# Substitutions in a minibinder for a Spiribacter GST N-terminal domain-containing protein

The target is a GST N-terminal domain-containing protein from Spiribacter.

Target sequence: MSIIMEKPTHLALYEHDLCGFCQMVRRSTQDLGLELESRNILREPDRRQELIDGGGKGMVPCLRLEYPDGRVEWLYESADIVDYLKRLDAEG

Starting binder: SKRRKREFFMFLFSGRLGERIWERYEDDDEAMLEVFARLYVRFHRDNIEEKIEMLEELVESYDDPEDRDLVRLMRRFIRRIRRVVREQ

The two are predicted to dock like this:
Amino acid sequence: MSIIMEKPTHLALYEHDLCGFCQMVRRSTQDLGLELESRNILREPDRRQELIDGGGKGMVPCLRLEYPDGRVEWLYESADIVDYLKRLDAEG
Amino acid sequence: SKRRKREFFMFLFSGRLGERIWERYEDDDEAMLEVFARLYVRFHRDNIEEKIEMLEELVESYDDPEDRDLVRLMRRFIRRIRRVVREQ
């Protein structure tokens, strides 16, 4: 058995329509083979509350990662999100 | 106020890079507007006209006299975006 990066079963990007770094994430990862659900915190107020409750702050972009056992992680900062998604794609 | 200006740009550019740009240029509105406008156009180039319309609608939503200076800055930002678009 090899030690490899644990892979999420679901990815969601918390974003809004005027967010510049959210668009940067989308552009930087558009050619990757990953499904990245959009959760718009201005169009869907419940998504804003989810972000605050789970991630700790209402800042976007933020990536929500869900794993096979149901565990959830939250990753802030556009550069870190892009780096993670590229690494995930490369391992896949 | 400076706080309100910061809130506006962090709404568009939240995160470490946006904060670094703000800290570098917060006392130089022209440089700040140039840097943020060029970034905004780079990120939204495929739908920049739609984003300009949305920004104009956002500006129109500010009707508090205390926001007069912020509204003026937001309009300057939109004008700088349009200038950057024309240069491309």

All structures and binding outcomes here are computed predictions, not measurements.

## Around target Leu18 and Phe21

Q: In round 1, binder Met54 in helix 4 rests against target Asp17 and Leu18. What does M54L do?

A: Predicted binding is essentially unchanged, so the starting design remains the running best. Leucine touches Leu18 but not Asp17, suggesting that the latter contact matters little.

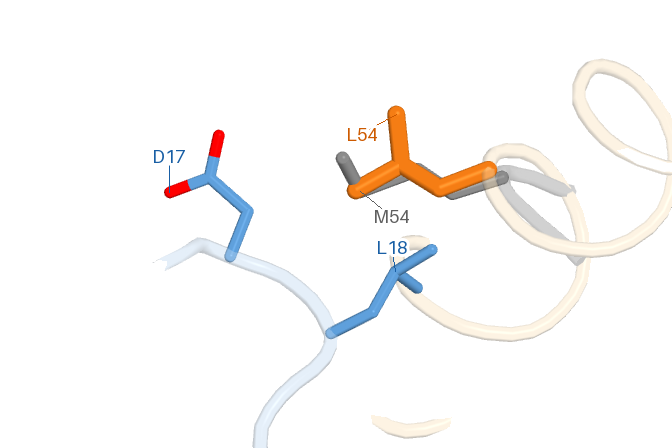
M54L beside target Asp17 and Leu18, with the old side chain gray, the new one orange and target residues blue. Dashes in these pictures mark polar contacts in a single prediction; a bond that most other predictions lack is treated as absent in the text.

Q: Binder Gly18 in helix 2 only grazes target Phe21. How does G18N fare in round 2?

A: The modelled interface deteriorates sharply. Asn18 finds no lasting contact, binder Tyr40 loses its hydrogen bond to the target Leu18 backbone, and binder His44 leaves target Gly20 and Gln23. Perhaps there is no room for this side chain.

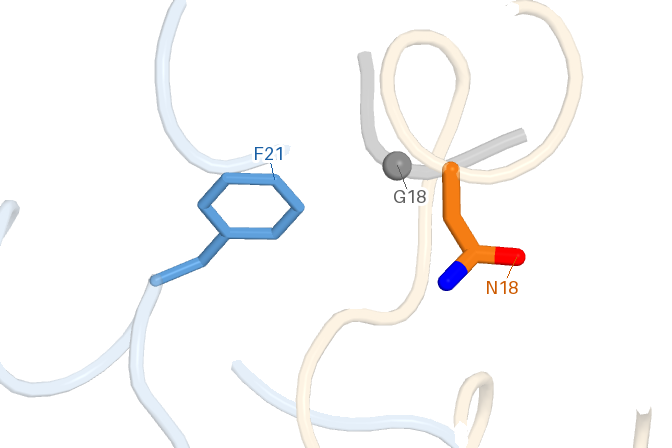
G18N beside target Phe21.

Q: Round 3 tries F13I, at a binder loop residue lying against target Phe21. What follows?

A: The substitution is predicted to impair binding. Isoleucine still reaches Phe21, but a branched aliphatic group may cover that ring less well than another ring does.

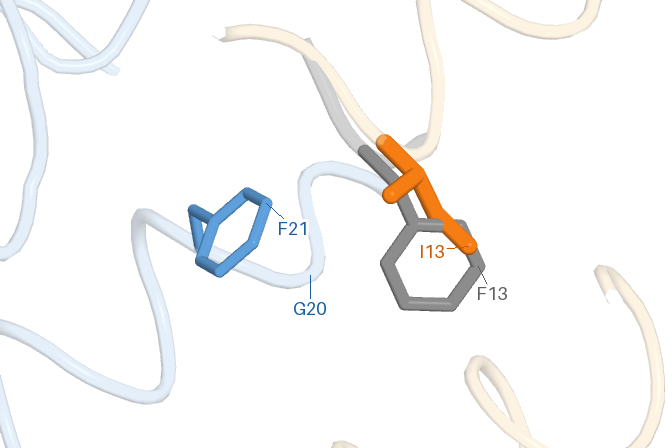
F13I with target Gly20 and Phe21.

Q: Round 4 combines F11Q and G15N. Binder Phe11 in helix 1 contacts target His16, Leu18 and Leu42, while loop Gly15 brushes target Met59 and Glu77. What happens?

A: This variant is expected to be a much weaker binder. Gln11 keeps only the backbone hydrogen bond to His16, while Asn15 touches target Phe21 and hydrogen-bonds to target Ser78. Lost hydrophobic packing is a plausible cause, though either substitution could be responsible.

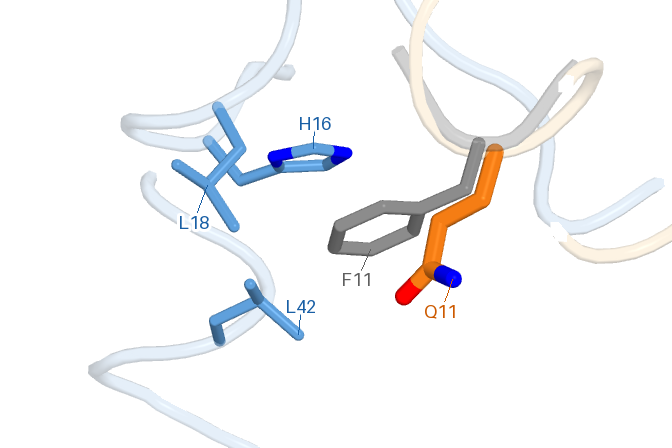
F11Q with target His16, Leu18 and Leu42.

Q: Round 5 returns to binder Phe13, the neighbour of target Phe21. How does F13Q compare with the running best?

A: The modelled interface deteriorates. Glutamine still touches Phe21, although binder Tyr40 loses its hydrogen bond. With both polar and aliphatic replacements falling short, the aromatic ring probably matters.

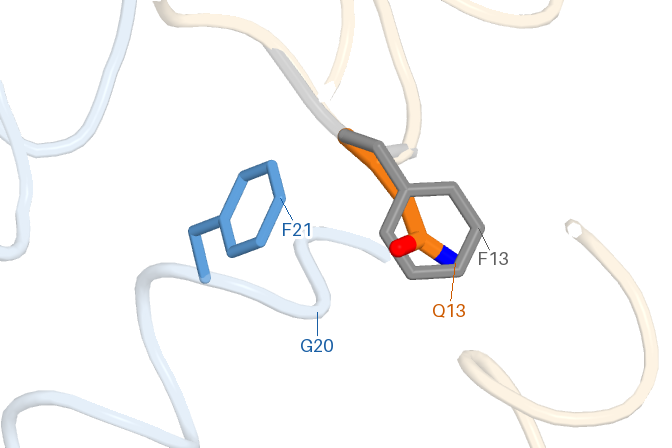
F13Q with target Gly20 and Phe21.

## Target Val60, Leu18 and Glu77

Q: Binder loop residue Ser14 touches target Met59 and hydrogen-bonds to the target Val60 backbone. What comes of S14I in round 6?

A: It is predicted to impair binding severely. The binder cannot be placed reliably, so its new contacts are unknown. Isoleucine lacks the hydroxyl, and its branch next to the backbone may crowd the loop.

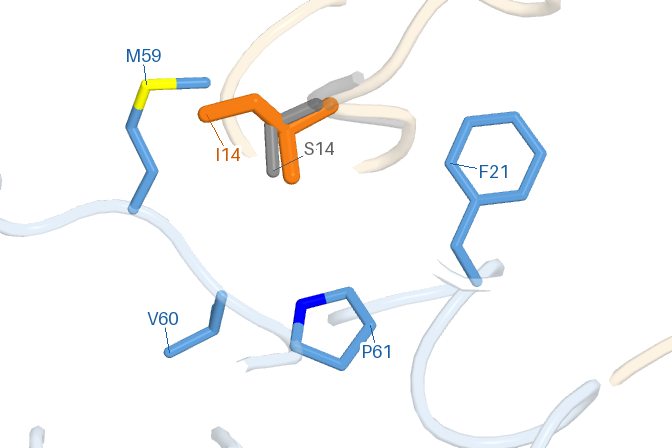
S14I with target Phe21, Met59, Val60 and Pro61.

Q: Round 7 pairs M54H with L55F in binder helix 4. Both original residues contact target Leu18, and Met54 also meets target Asp17. What is the effect?

A: The modelled interface holds level, and the pair is not kept. Both new rings touch Leu18, so this stretch of helix seems to accept varied shapes.

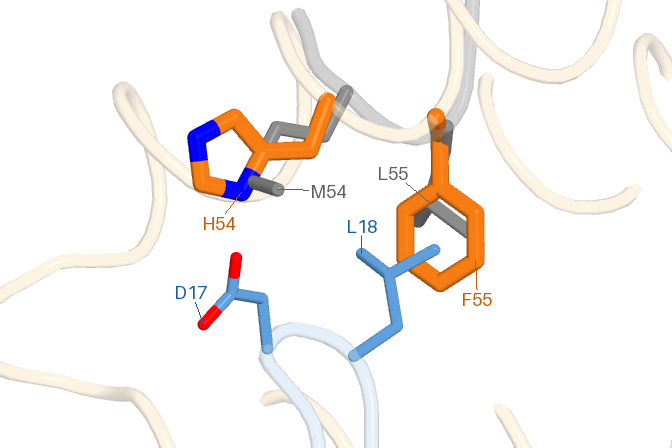
M54H and L55F beside target Asp17 and Leu18.

Q: Round 8 makes R16I and L55A. Binder Arg16 in helix 2 contacts target Glu77 and forms a salt bridge with target Asp80; binder Leu55 meets target Leu18. How does the pair fare?

A: A weaker binder is expected. Ile16 retains the packing and backbone hydrogen bond with Glu77 but loses the salt bridge, and Ala55 scarcely reaches Leu18. Lost charge, lost packing or both could explain the result.

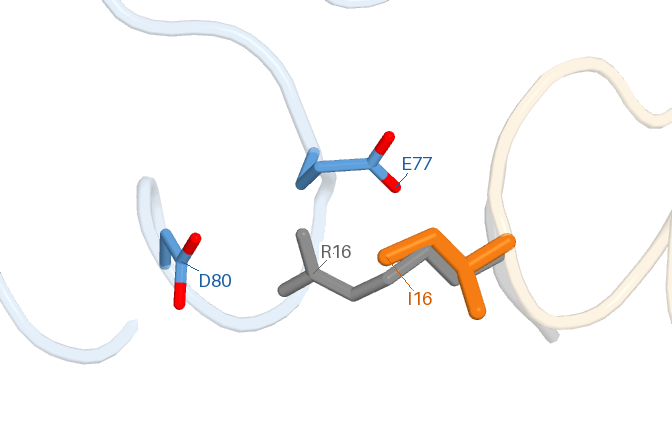
R16I with target Glu77 and Asp80.

## The target's Phe21 helix and Glu77

Q: Binder Phe43 in helix 3 lies across target Gly20, Phe21, Gln23 and Met24. What does F43Y change in round 9?

A: Predicted binding stays about the same, and the starting design is still the running best. Tyrosine keeps all these contacts except Gly20, so its hydroxyl appears tolerated without adding anything.

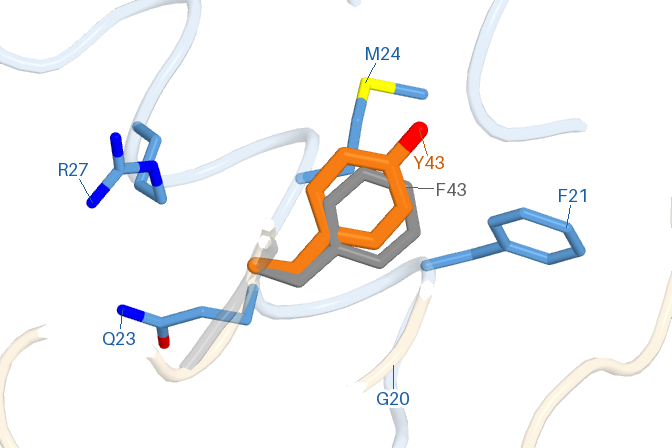
F43Y with target Gly20, Phe21, Gln23 and Met24.

Q: Round 10 tries L17A in binder helix 2, where leucine leans on target Phe21. What is the result?

A: The substitution is predicted to improve binding and joins the running best. Alanine still touches Phe21, so the contacts do not explain the gain. A smaller side chain may let the ring settle more comfortably.

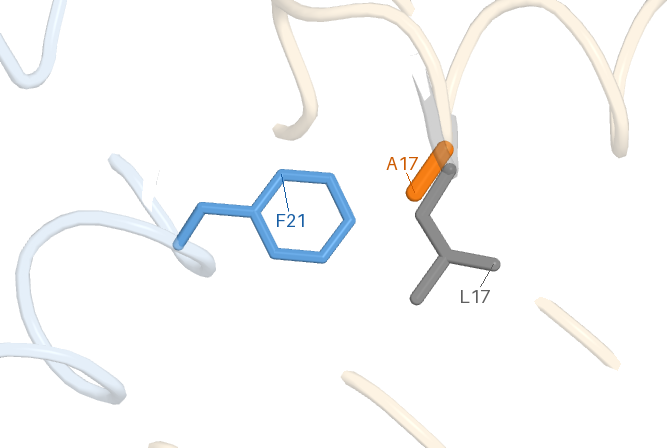
L17A beside target Phe21.

Q: In this running best, binder Arg16 rests against target Glu77 and hydrogen-bonds to it through the binder backbone. What does R16K do in round 11?

A: There is little predicted difference, and arginine stays. Lysine preserves both interactions and the positive charge, which probably suits this acidic patch.

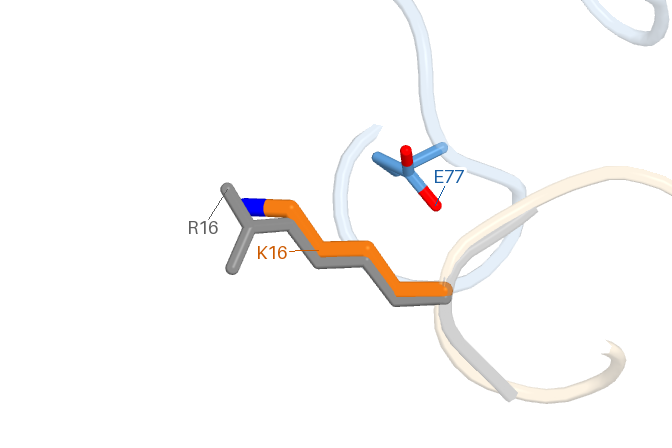
R16K beside target Glu77.

Q: Round 12 revisits binder Phe43, still against target Gly20, Phe21, Gln23 and Met24. How does F43L fare?

A: The modelled interface improves, and F43L is carried forward with L17A. Leucine gives up Gln23 but keeps the other contacts, and its backbone hydrogen-bonds to target Arg27. A smaller hydrophobic side chain may let the backbone approach that arginine.

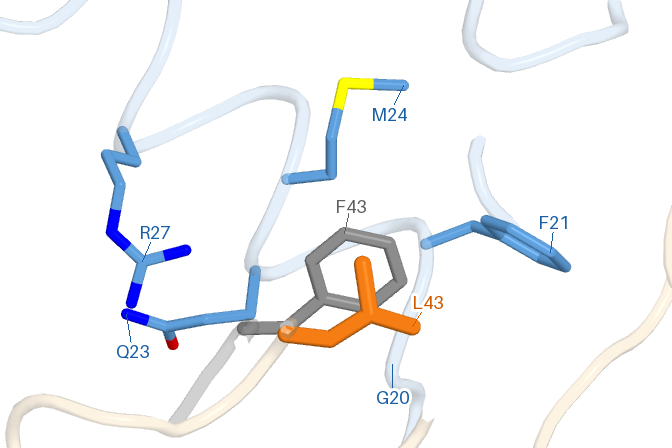
F43L with target Gly20, Phe21, Gln23, Met24 and Arg27.

## The target's Leu18 loop

Q: Round 13 applies M54L to the updated running best, where binder Met54 still contacts target Asp17 and Leu18. What happens in this setting?

A: Predicted binding again hardly moves, and methionine stays. Leucine touches only Leu18, supporting the inference from round 1.

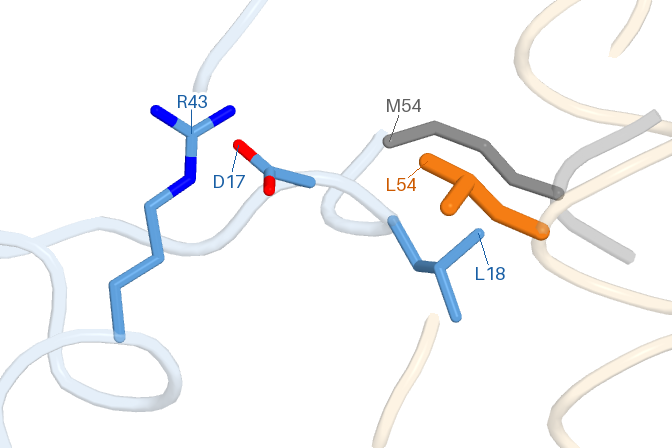
M54L with target Asp17, Leu18 and Arg43.

Q: Binder Leu12 in helix 1 contacts target Leu18 and shares a backbone-to-backbone hydrogen bond with target Gly20. What follows from L12Y in round 14?

A: A far weaker binder is expected. Tyrosine keeps both interactions, but binder Tyr40 and Leu55 lose their hold on target Leu18, and binder His44 leaves target Gln23. The larger, more polar side chain may disturb the surrounding helices.

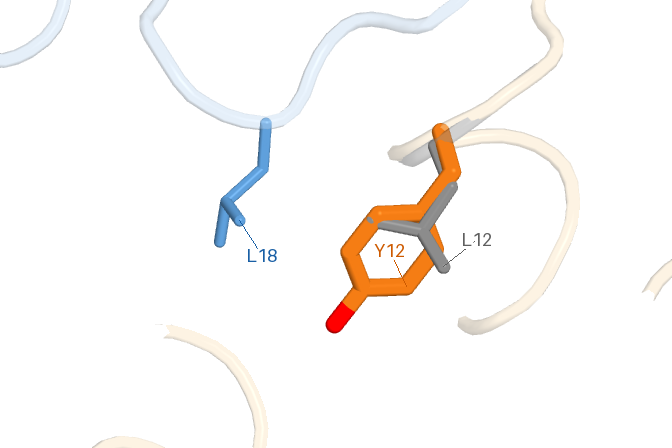
L12Y beside target Leu18.

## Around target Met59 and Met24

Q: Round 15 combines S14W and F77Y. Binder Ser14 now only hydrogen-bonds to the target Val60 backbone, and binder Phe77 in helix 5 has no persistent target contact. What is the outcome?

A: The variant is expected to be a stronger binder, and both substitutions enter the running best. Trp14 trades the hydrogen bond for packing against target Lys57, Met59 and Tyr76, while binder Tyr77 remains unengaged. The broad, flat ring probably covers surface that isoleucine cannot, although neither substitution is tested alone. Binder Leu58 also reaches target Leu18. The contacts lost in round 14 disappear here too, so their loss alone does not explain that setback.

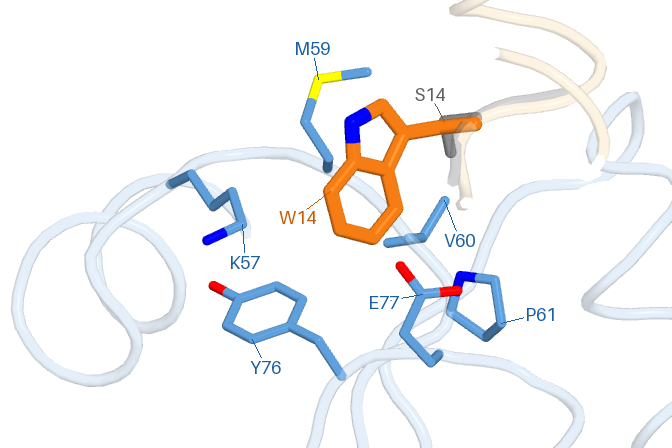
S14W with target Lys57, Met59, Val60 and Tyr76.

Q: Binder Leu43 touches target Gly20, Phe21 and Met24, with its backbone hydrogen-bonded to target Arg27. What does L43V do in round 16?

A: The modelled interface is comparable, and leucine stays. Valine keeps only Gly20 and the Arg27 bond, while binder Leu39 now touches target Phe21, perhaps compensating.

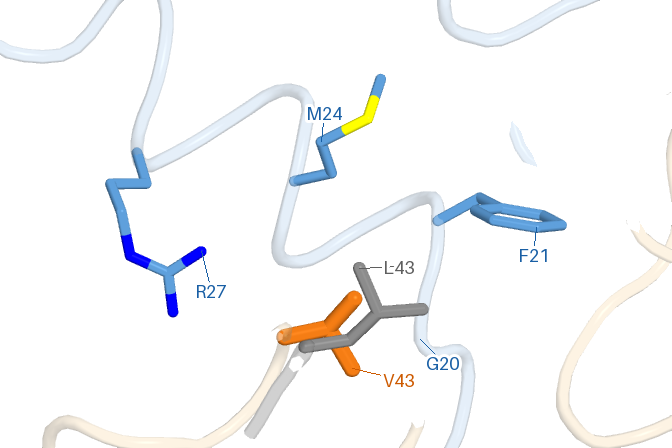
L43V with target Gly20, Phe21, Met24 and Arg27.

## The whole interface

The overall best comes from round 15. It carries S14W, L17A, F43L and F77Y, and is expected to be a much stronger binder than the starting design.

Its sequence: SKRRKREFFMFLFWGRAGERIWERYEDDDEAMLEVFARLYVRLHRDNIEEKIEMLEELVESYDDPEDRDLVRLMRRYIRRIRRVVREQ

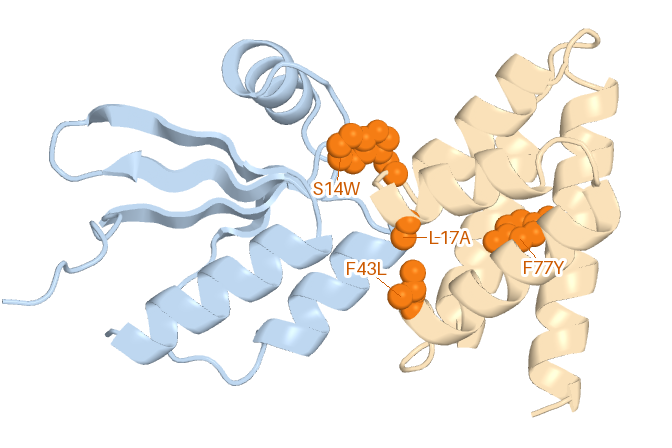
The final complex, with the target pale blue, the binder pale orange and side chains that differ from the start as orange spheres.

Around target Leu18, the predictions favor hydrophobic packing from binder Phe11 and Leu12, with more freedom at binder positions 54 and 55. Against target Phe21, they favor an aromatic ring at binder position 13, a small residue at 17, and leucine or valine at 43 with its backbone bonded to target Arg27. Judging partly from paired substitutions, they also favor binder Trp14 against target Met59 and Tyr76, and a positive residue at binder position 16 near target Glu77 and Asp80.

On the binder, the predictions argue against tyrosine at 12, isoleucine or glutamine at 13, isoleucine at 14 and asparagine in place of Gly18, as well as F11Q with G15N and R16I with L55A.